Target, NADH oxidase from a Flavobacteriales bacterium: MTAEELKNKIDKKSNIQIIDLREEYEFEDGSICNTNIPMGEVINRLHEINNKGEVVMFCKSGKRSKSMVFMLQKKFGLKHIQQLEGGYEAWCENN

Starting antibody Fv (chains H: and L:, each numbered sequentially; unprefixed residues are the target's): VH: QVQLQESGPGLVAPSQSLSITCTVSGFSLTRYQVNWVRQPPGKGLEWLGMIAENGRTKYNSALKSRLSISKDNSKSQVFLKMNSLHTDDTARYYCARDYENNLDYWGQGTTVTVSS VL: DIVLTQSPASLSASVGETVTITCRASGNVYLNNAWYQQKQGKSPQLLVYYLDRLADGVPSRFSGSGSGTQYSLKINSLQPDDFGSYYCQHFESGVITFGGGTKLEIK

In silico complex, binder last:
Amino acid sequence: MTAEELKNKIDKKSNIQIIDLREEYEFEDGSICNTNIPMGEVINRLHEINNKGEVVMFCKSGKRSKSMVFMLQKKFGLKHIQQLEGGYEAWCENN
Amino acid sequence: QVQLQESGPGLVAPSQSLSITCTVSGFSLTRYQVNWVRQPPGKGLEWLGMIAENGRTKYNSALKSRLSISKDNSKSQVFLKMNSLHTDDTARYYCARDYENNLDYWGQGTTVTVSS
Amino acid sequence: DIVLTQSPASLSASVGETVTITCRASGNVYLNNAWYQQKQGKSPQLLVYYLDRLADGVPSRFSGSGSGTQYSLKINSLQPDDFGSYYCQHFESGVITFGGGTKLEIK
């Protein structure tokens, strides 16, 4: 999902869960959303992630989120989860 | 080409302060974090601290009272200062680029010897 | 702070053998880990990150694996260029912890 696509979904008030995978000190300095699950905590906090519908995860530039989304899709069968391409950096450039 | 290069004093007396400069090229300090790591002779790696893109710092809790990390984005330089040196602070000191939790590029390191 | 226990501390092996180095953490470290190689007299180099992702230019005979509190680096078909020291890493809240290291020597 691109930053432009995510902005359109937010503007349309689509039912989408947005998850910040960055560390807490990064999240505190600014985020797209109010939900922070640092990448190292995701597996222990799967119950906080919607089982259905649209879920998008992001990090700084997409490096963390690409690996996390791949694992959730392949090892945990959570195929509805996507990453934000280019991460928070791409979001800030478009907003 | 991403490069980091450390420049330090070589030999320092106990109780003095250490200052090391890390000069970077091929990337911007506004987009990447930089970490400091040291290695005493014949021993393992010890993380010292980091400076984030926005200037936020984190330090090794055991060394925090003696450490200060700062940077100058326009000069592409990161600075390490350590006060109250002991002979146990003898080590090779590295700076390394931190890209989303991994140290993907390292400098060659500079050796600092703390001796009377 | 997370404590990392890396084993073995030293290892001798022959060219062509397969070796495994293990890192055990005091807490869950799932994707927040990495492995570094340090050849004699050189700076450390990133080998593996996010559990099992190879850094650019790292041959596929290197692999990372693990779950929960334990993760491992495996080197298949050991080459002469592979001996040196290996360090695991954990990252949490802006803080890095290194394992104690493994010195890999040619038998």
């Amino acid at each position: 999902m691109t930053a432009e696509e995510l902005k359109n979904k937010i503007d349309k008030k689509s039912n989408i869960q947005i998850i910040d995978l960055r560390e807490e000190y990064e999240f505190e300095d600014g985020s797209i959303c109010n939900t922070n699950i640092p990448m190292g905590e995701v597996i222990n906090r799967l119950h906080e992630i919607n089982n259905k519908g649209e879920v998008v995860m992001f990090c700084k530039s997409g490096k963390r989120s690409k690996s996390m989304v791949f694992m959730l899709q392949k090892k945990f069968g959570l195929k509805h989860i996507q990453q934000l391409e280019g991460g928070y950096e791409a979001w800030c450039e478009n907003n | 080409q991403v490069q980091l290069q450390e420049s330090g004093p070589g030999l320092v007396a106990p109780s003095q302060s250490l200052s090391i400069t890390c000069t970077v090229s091929g990337f911007s300090l506004t987009r990447y974090q930089v970490n400091w790591v040291r290695q005493p002779p014949g021993k393992g790696l010890e993380w010292l601290g980091m400076i984030a893109e926005n200037g936020r710092t984190k330090y090794n809790s055991a060394l925090k009272s003696r450490l200060s990390i700062s940077k100058d984005n326009s000069k592409s330089q990161v600075f390490l200062k350590m006060n109250s040196l002991h002979t146990d602070d003898t080590a090779r000191y590295y700076c390394a680029r931190d890209y989303e939790n991994n140290l993907d590029y390292w400098g060659q390191g500079t050796t600092v010897t703390v001796s009377s | 702070d997370i404590v990392l226990t890396q084993s073995p501390a030293s290892l001798s092996a022959s060219v062509g053998e397969t070796v495994t180095i293990t890192c055990r953490a005091s807490g869950n470290v799932y994707l927040n880990n990495a492995w570094y190689q340090q050849k004699q007299g050189k700076s450390p180099q990133l080998l593996v990150y996010y559990l099992d992702r190879l850094a650019d230019g790292v041959p596929s005979r290197f692999s990372g694996s693990g779950s929960g509190t334990q993760y491992s680096l495996k080197i298949n078909s050991l080459q002469p260029d592979d001996f040196g020291s290996y360090y695991c890493q954990h990252f949490e809240s802006g803080v890095i912890t290194f394992g104690g290291g493994t010195k890999l020597e040619i038998k």

Every structure and binding outcome described here came from computation, not from experiment.

## Variant 1

With H:Y32W/L:L31E engineered into the starting design, the target was predicted to find it a much looser partner. H:Trp32, like the tyrosine, only grazed Lys60. L:Leu31 had rested against Met39, Met68 and Met71, and the glutamate stayed there, adding a hydrogen bond to Ser67, while H:Tyr99 lost its bond to Ser61. Placing a charge among methionines was probably costly, though neither mutation was tested alone.

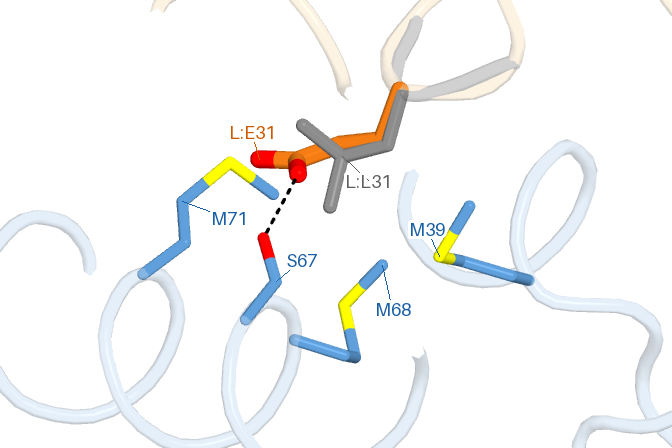
L:L31E beside Met39, Ser67, Met68 and Met71, with the old side chain gray, the new one orange and target residues blue. These views use one predicted model apiece and draw its polar contacts as dashes; the text counts only contacts that most of the models share.

## Variant 2

With H:E53L/L:L31I, the binder was expected to bind about as tightly, so the starting design remained the current lead. L:Ile31 kept the methionine contacts and reached Ser67. Salt bridges from H:Glu53 to Lys60 and H:Arg56 to Asp29 disappeared, perhaps offset by new hydrogen bonds from H:Asn54 to Glu28 and the Tyr25 backbone.

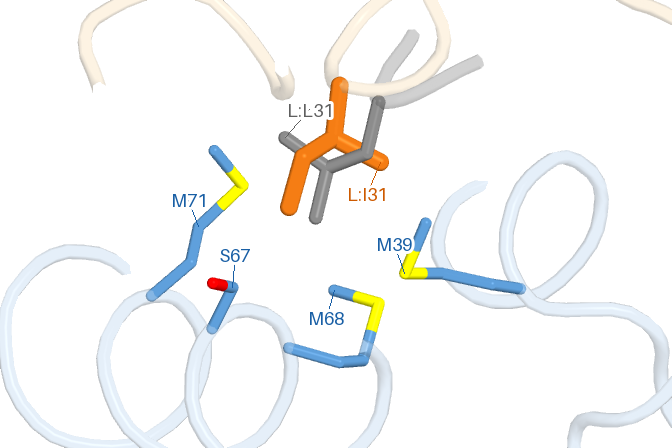
L:L31I with Met39, Ser67, Met68 and Met71.

## Variant 3

The mutations were H:R31I/L:Y50P. Predicted outcome: a large loss of affinity. H:Ile31 kept the backbone hydrogen bond to Lys60 but gave up the salt bridge to Glu89. In CDR-L2, L:Tyr50 had spanned Met39, Lys63, Arg64 and Ser67, whereas proline reached only Lys63. Either loss could have contributed.

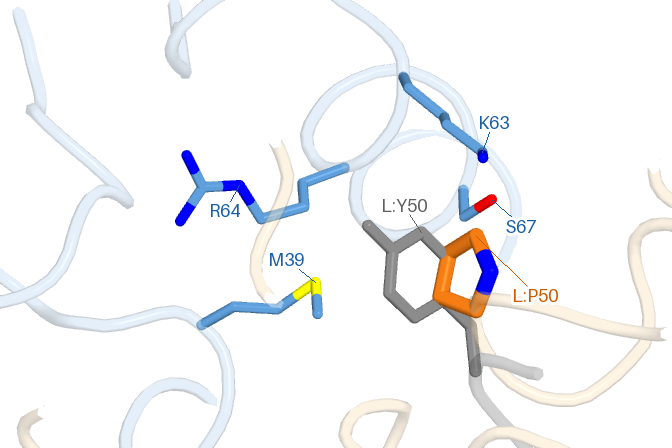
L:Y50P with Met39, Lys63, Arg64 and Ser67.

## Variant 4

H:Y99T/L:Y50P — computed call: far worse. In CDR-H3, H:Tyr99 had packed against and hydrogen-bonded to Ser61 and Lys63; threonine held no lasting contact. L:Pro50 touched only Ser67. Two rings thus left Lys63 together, apparently with nothing to compensate.

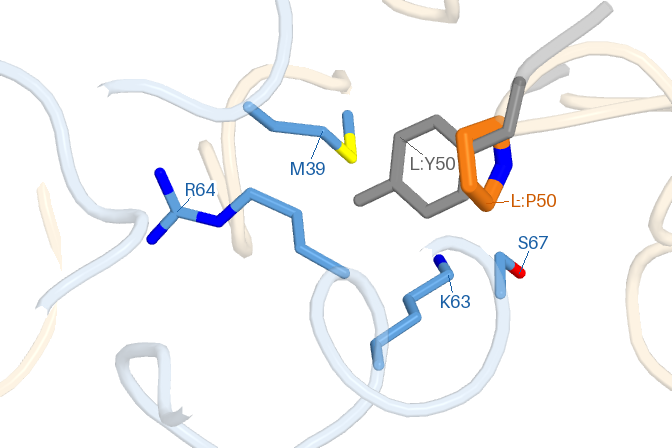
L:Y50P near Met39, Lys63, Arg64 and Ser67.

## Variant 5

With H:Y99D built in, the target was predicted to find the antibody a tighter partner. Aspartate exchanged the tyrosine's contacts for a salt bridge to Lys63. H:Asn102 lost its hydrogen bond to that lysine, and H:Gln33 gained packing against Tyr25. A negative charge seemed to suit this basic stretch better than a ring. The variant became the current lead.

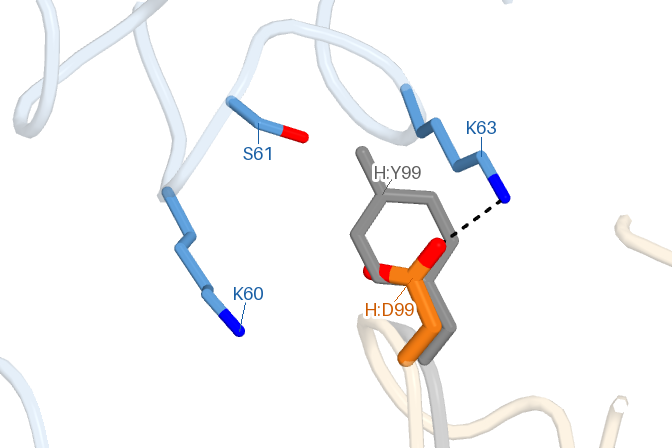
H:Y99D with Lys60, Ser61 and Lys63.

## Variant 6

With H:Q33E, binding was expected to be about as tight as before. Glutamate preserved this CDR-H1 position's hydrogen bond and packing with Tyr25, but its charge sat near the similarly negative Glu26 and brought no evident benefit. The mutation was not kept.

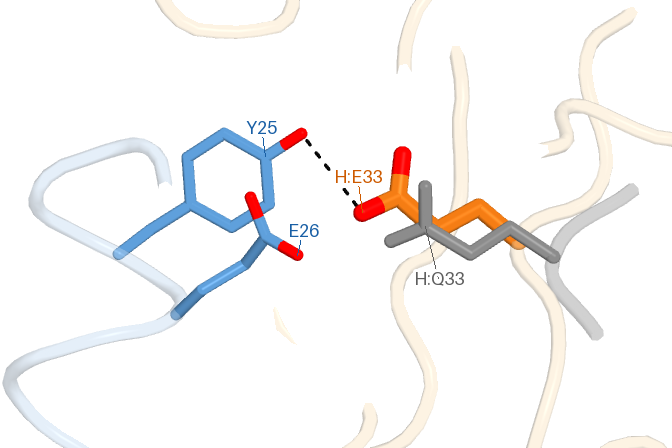
H:Q33E with Tyr25 and Glu26.

## Variant 7

The mutation was L:F91H. Predicted outcome: essentially no change in affinity. In CDR-L3, phenylalanine had only brushed Glu23 and Met39 in the current lead. Histidine settled against Glu23, and H:Asn101 gained a hydrogen bond to the same residue. These additions were apparently insufficient, and the current lead stood.

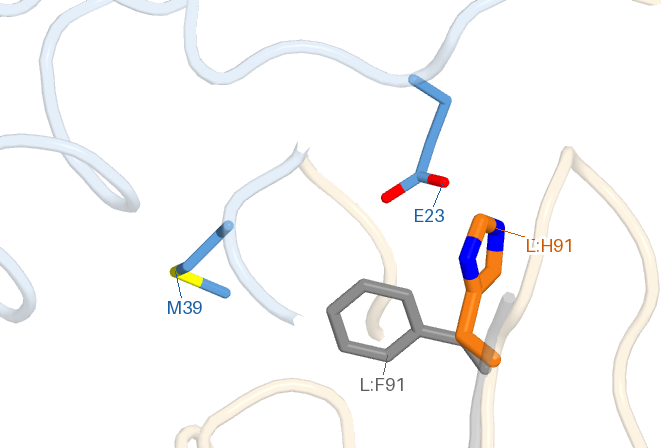
L:F91H with Glu23 and Met39.

## Variant 8

H:E100L — computed call: far worse. H:Glu100 had hydrogen-bonded to the Ser61 side chain and the backbones of Ser61 and Lys63, and formed a salt bridge with Arg64. Leucine can do none of this, which probably explains the drop. Its own contacts remained uncertain because it could not be placed reliably.

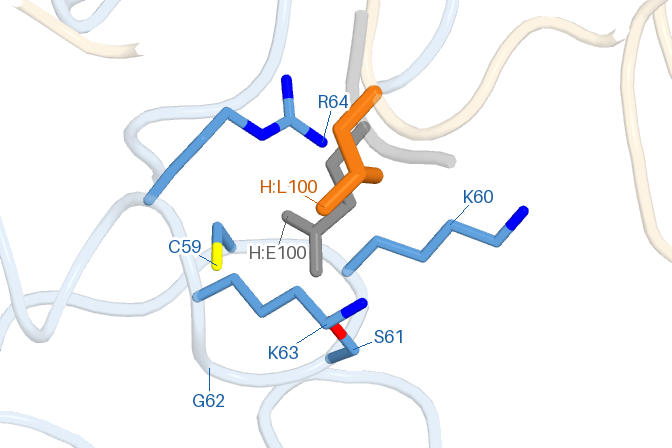
H:E100L with the target segment from Cys59 to Arg64.

## Variant 9

With L:Y30D introduced, the target was predicted to find the antibody a roughly unchanged partner. In CDR-L1, tyrosine had leaned on Ile43 and hydrogen-bonded to Asn44, while aspartate touched Gly40 instead. The ring therefore seemed dispensable, but the mutation was not carried forward.

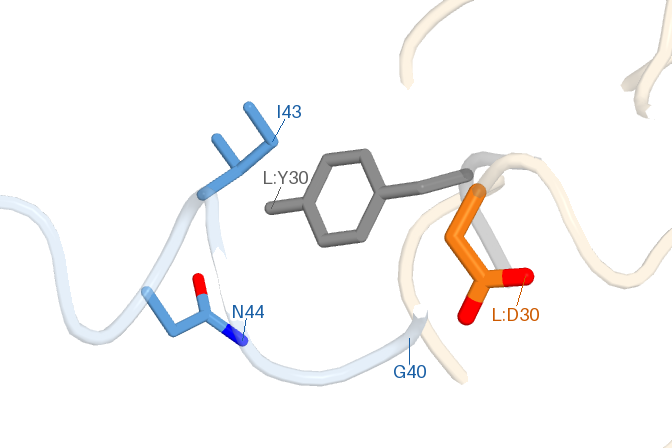
L:Y30D with Gly40, Ile43 and Asn44.

## Variant 10

With H:M50I, the binder was expected to bind less tightly. H:Met50 in CDR-H2 had lain against Tyr25; isoleucine made no stable contact, and H:Lys58 also left that ring. A new salt bridge from H:Arg56 to Glu28 did not make up the difference. The shorter, branched side chain probably lacked methionine's reach.

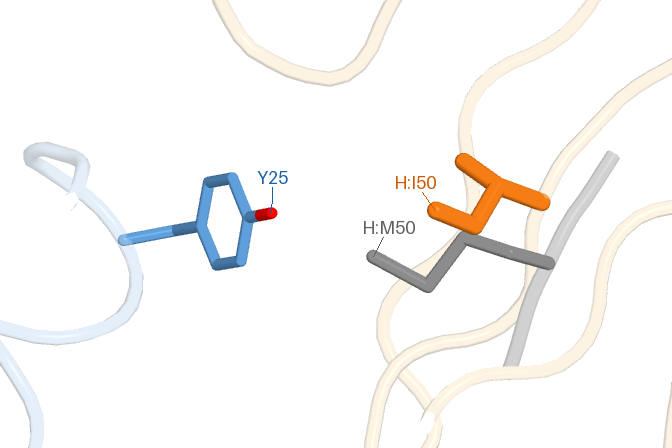
H:M50I with Tyr25.

## Variant 11

The mutations were H:R56H/L:G94P. Predicted outcome: loss of affinity. H:His56 stayed on Tyr25 but lacked arginine's salt bridge to Asp29. L:Pro94 pressed on Tyr25, which glycine had only skimmed, while H:Met50 and H:Lys58 lost contact with it. H:Glu100 also lost its bond to the Lys63 backbone. Either the missing charge or crowding around Tyr25 could have been responsible.

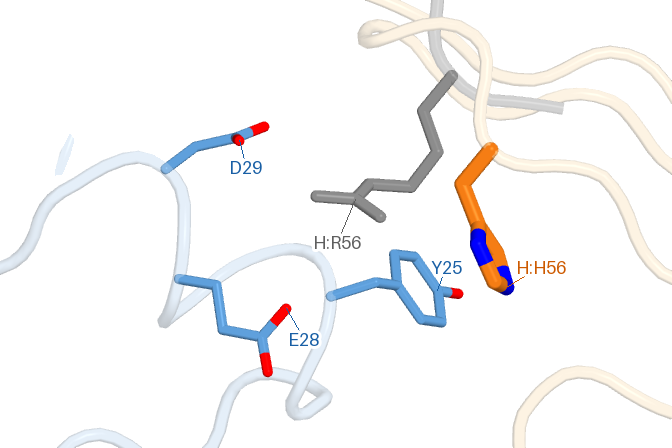
H:R56H with Tyr25, Glu28 and Asp29.

## Variant 12

L:Y30L/L:G94K — computed call: far worse. L:Leu30 traded Ile43 and Asn44 for Met71. L:Lys94 reached Tyr25, and again H:Met50 and H:Lys58 came off that ring and H:Glu100 lost its Lys63 backbone bond. The repetition suggested that anything larger than L:Gly94 disturbs the heavy chain's grip, although no variant isolated this position.

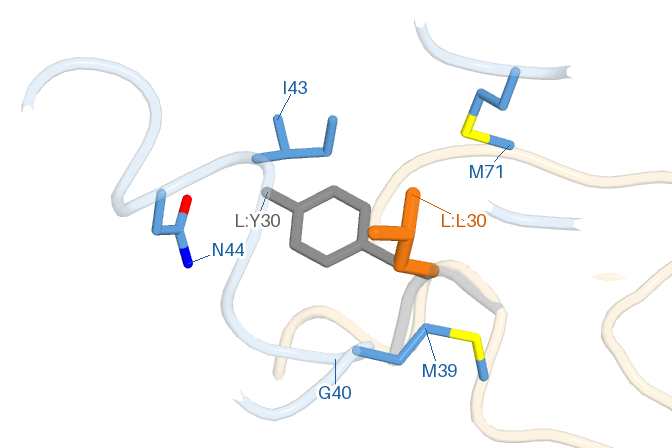
L:Y30L with Met39, Gly40, Ile43, Asn44 and Met71.

## Variant 13

With L:N28L/L:Y30F in place, the target was predicted to find the antibody much the same partner. L:Leu28, like the asparagine, scarcely met Asn44. L:Phe30 lost the hydrogen bond to Asn44 but kept Ile43 and added Met68 and Met71, plausibly an even trade. The current lead was retained.

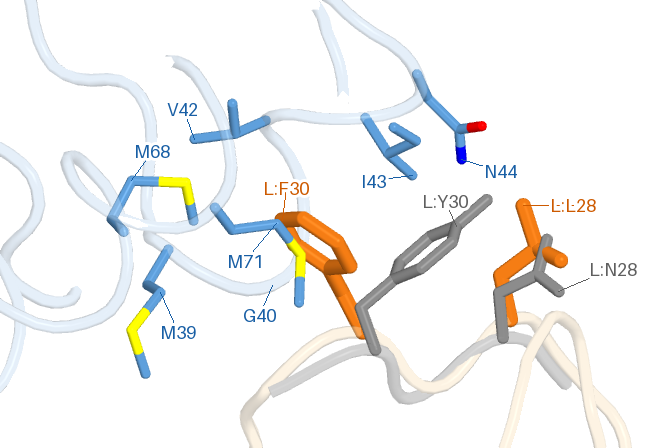
L:N28L/L:Y30F with target residues including Ile43, Asn44, Met68 and Met71.

## Variant 14

With L:Y30I/L:Y50E, weaker binding was expected. L:Ile30 contacted Gly40 and Ile43 without bonding to Asn44. L:Glu50 gained a hydrogen bond to Ser67 but lost Lys63 and formed no salt bridge. Since L:Tyr30 had tolerated replacement, losing the L:Tyr50 ring was the likelier cause.

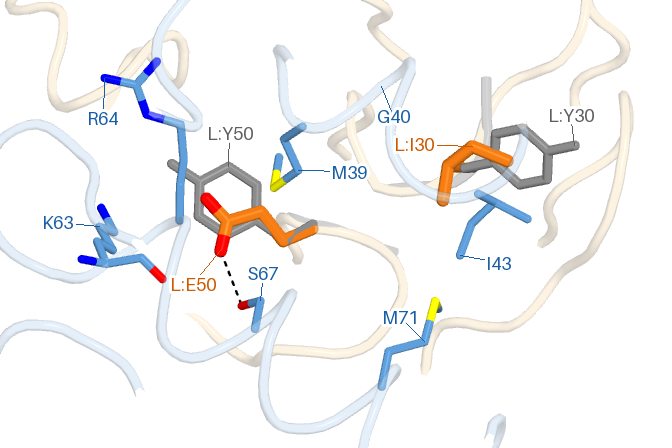
L:Y30I/L:Y50E with target residues including Gly40, Ile43, Lys63, Arg64 and Ser67.

## Variant 15

The mutations were H:N102L/L:F91H. Predicted outcome: gain of affinity. H:Asn102 had no persistent contact, whereas leucine lay against Lys63, and the H:Asp99 salt bridge moved from Lys63 to Lys60. L:His91 again met Glu23, while H:Asn101 bonded to Glu23 and packed against Arg64.

Because L:F91H alone had been neutral, the gain probably required H:Leu102, by itself or together with the histidine. Leucine may suit the aliphatic stem of Lys63. Both mutations joined H:Y99D in the current lead.

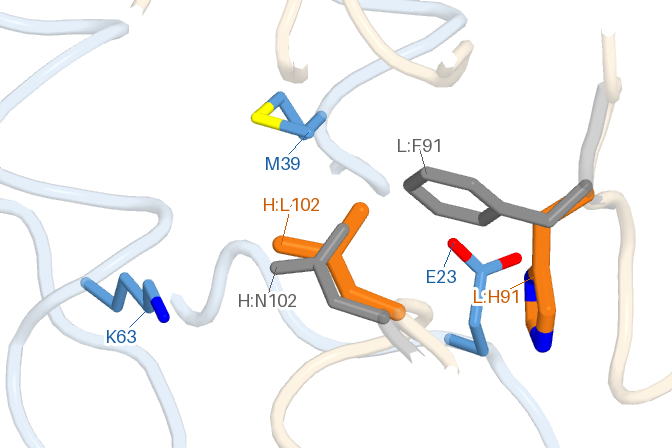
H:N102L/L:F91H with Glu23, Met39 and Lys63.

## Variant 16

L:L31I/L:S93I — computed call: worse. L:Ile31 touched the same residues as leucine, and L:Ile93 kept the backbone hydrogen bond to Glu23. L:Asn28 even gained a bond to Asn44, and L:Tyr30 reached Met71. The contacts did not explain the decline.

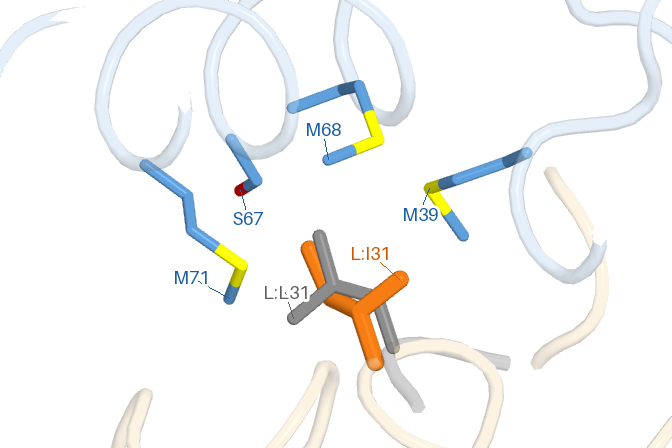
L:L31I beside Met39, Ser67, Met68 and Met71.

## Variant 17

With H:E100S/L:Y50D engineered in, the target was predicted to find the antibody a much looser partner. H:Glu100 had bonded to the backbone from Ser61 through Arg64; serine kept only packing and a backbone hydrogen bond with Arg64. L:Asp50 gained a salt bridge to Arg64 and a hydrogen bond to Ser67 but left Met39 and Lys63. H:Asp99 and H:Asn101 also lost their contacts. New light-chain bonds to Arg64 apparently could not replace the CDR-H3 network and the tyrosine.

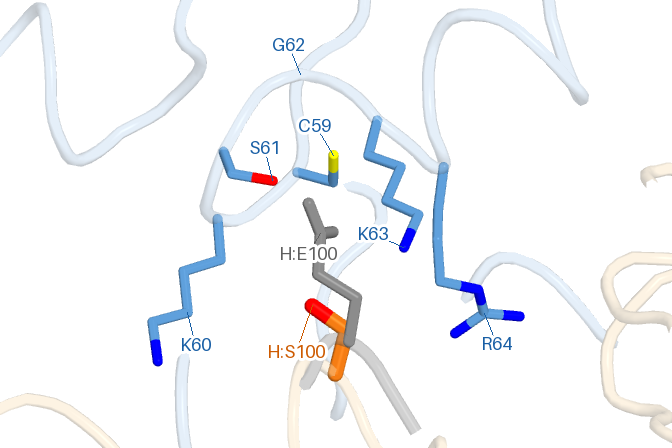
H:E100S with the target segment from Cys59 to Arg64.

## The resulting design

The best design by prediction was variant 15, carrying H:Y99D/H:N102L/L:F91H: VH: QVQLQESGPGLVAPSQSLSITCTVSGFSLTRYQVNWVRQPPGKGLEWLGMIAENGRTKYNSALKSRLSISKDNSKSQVFLKMNSLHTDDTARYYCARDDENLLDYWGQGTTVTVSS VL: DIVLTQSPASLSASVGETVTITCRASGNVYLNNAWYQQKQGKSPQLLVYYLDRLADGVPSRFSGSGSGTQYSLKINSLQPDDFGSYYCQHHESGVITFGGGTKLEIK

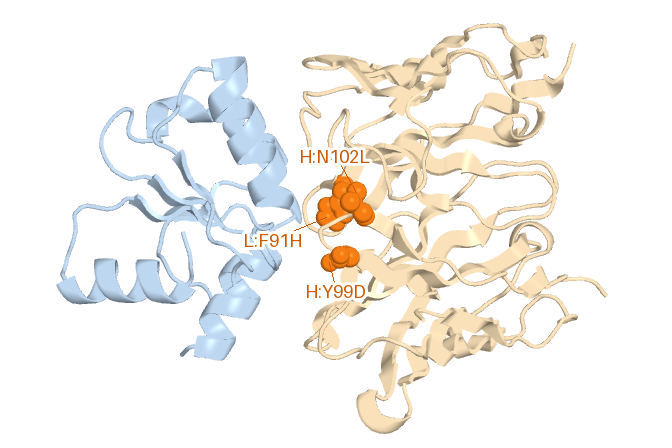
The whole final complex, with the target pale blue, the binder pale orange and side chains that differ from the start as orange spheres.

## What the target wants

At the basic Lys60–Arg64 segment, the predictions favored an acidic CDR-H3: H:Glu100 to bind the backbone and Arg64, and H:Asp99 to pair with a lysine. They also favored hydrophobic H:Leu102 against Lys63, tested only with L:His91 against Glu23. The preference for acids did not appear to extend to L:Tyr50. Every variant replacing that broad ring with an acid or proline fared worse, though each carried a second mutation.

Around Tyr25, the predictions favored long, flexible H:Met50 and, on paired evidence, small L:Gly94 with H:Arg56 bridging to Asp29. The Met39/Met68/Met71 patch appeared to suit a nonpolar residue such as L:Leu31, while neighbouring L:Tyr30 was more forgiving.

The clearest changes to avoid were removing the H:Glu100 carboxylate and replacing H:Met50 with isoleucine. Putting a charge at L:Leu31, enlarging L:Gly94 or giving up L:Tyr50 also accompanied weaker predicted binding, even when new contacts formed.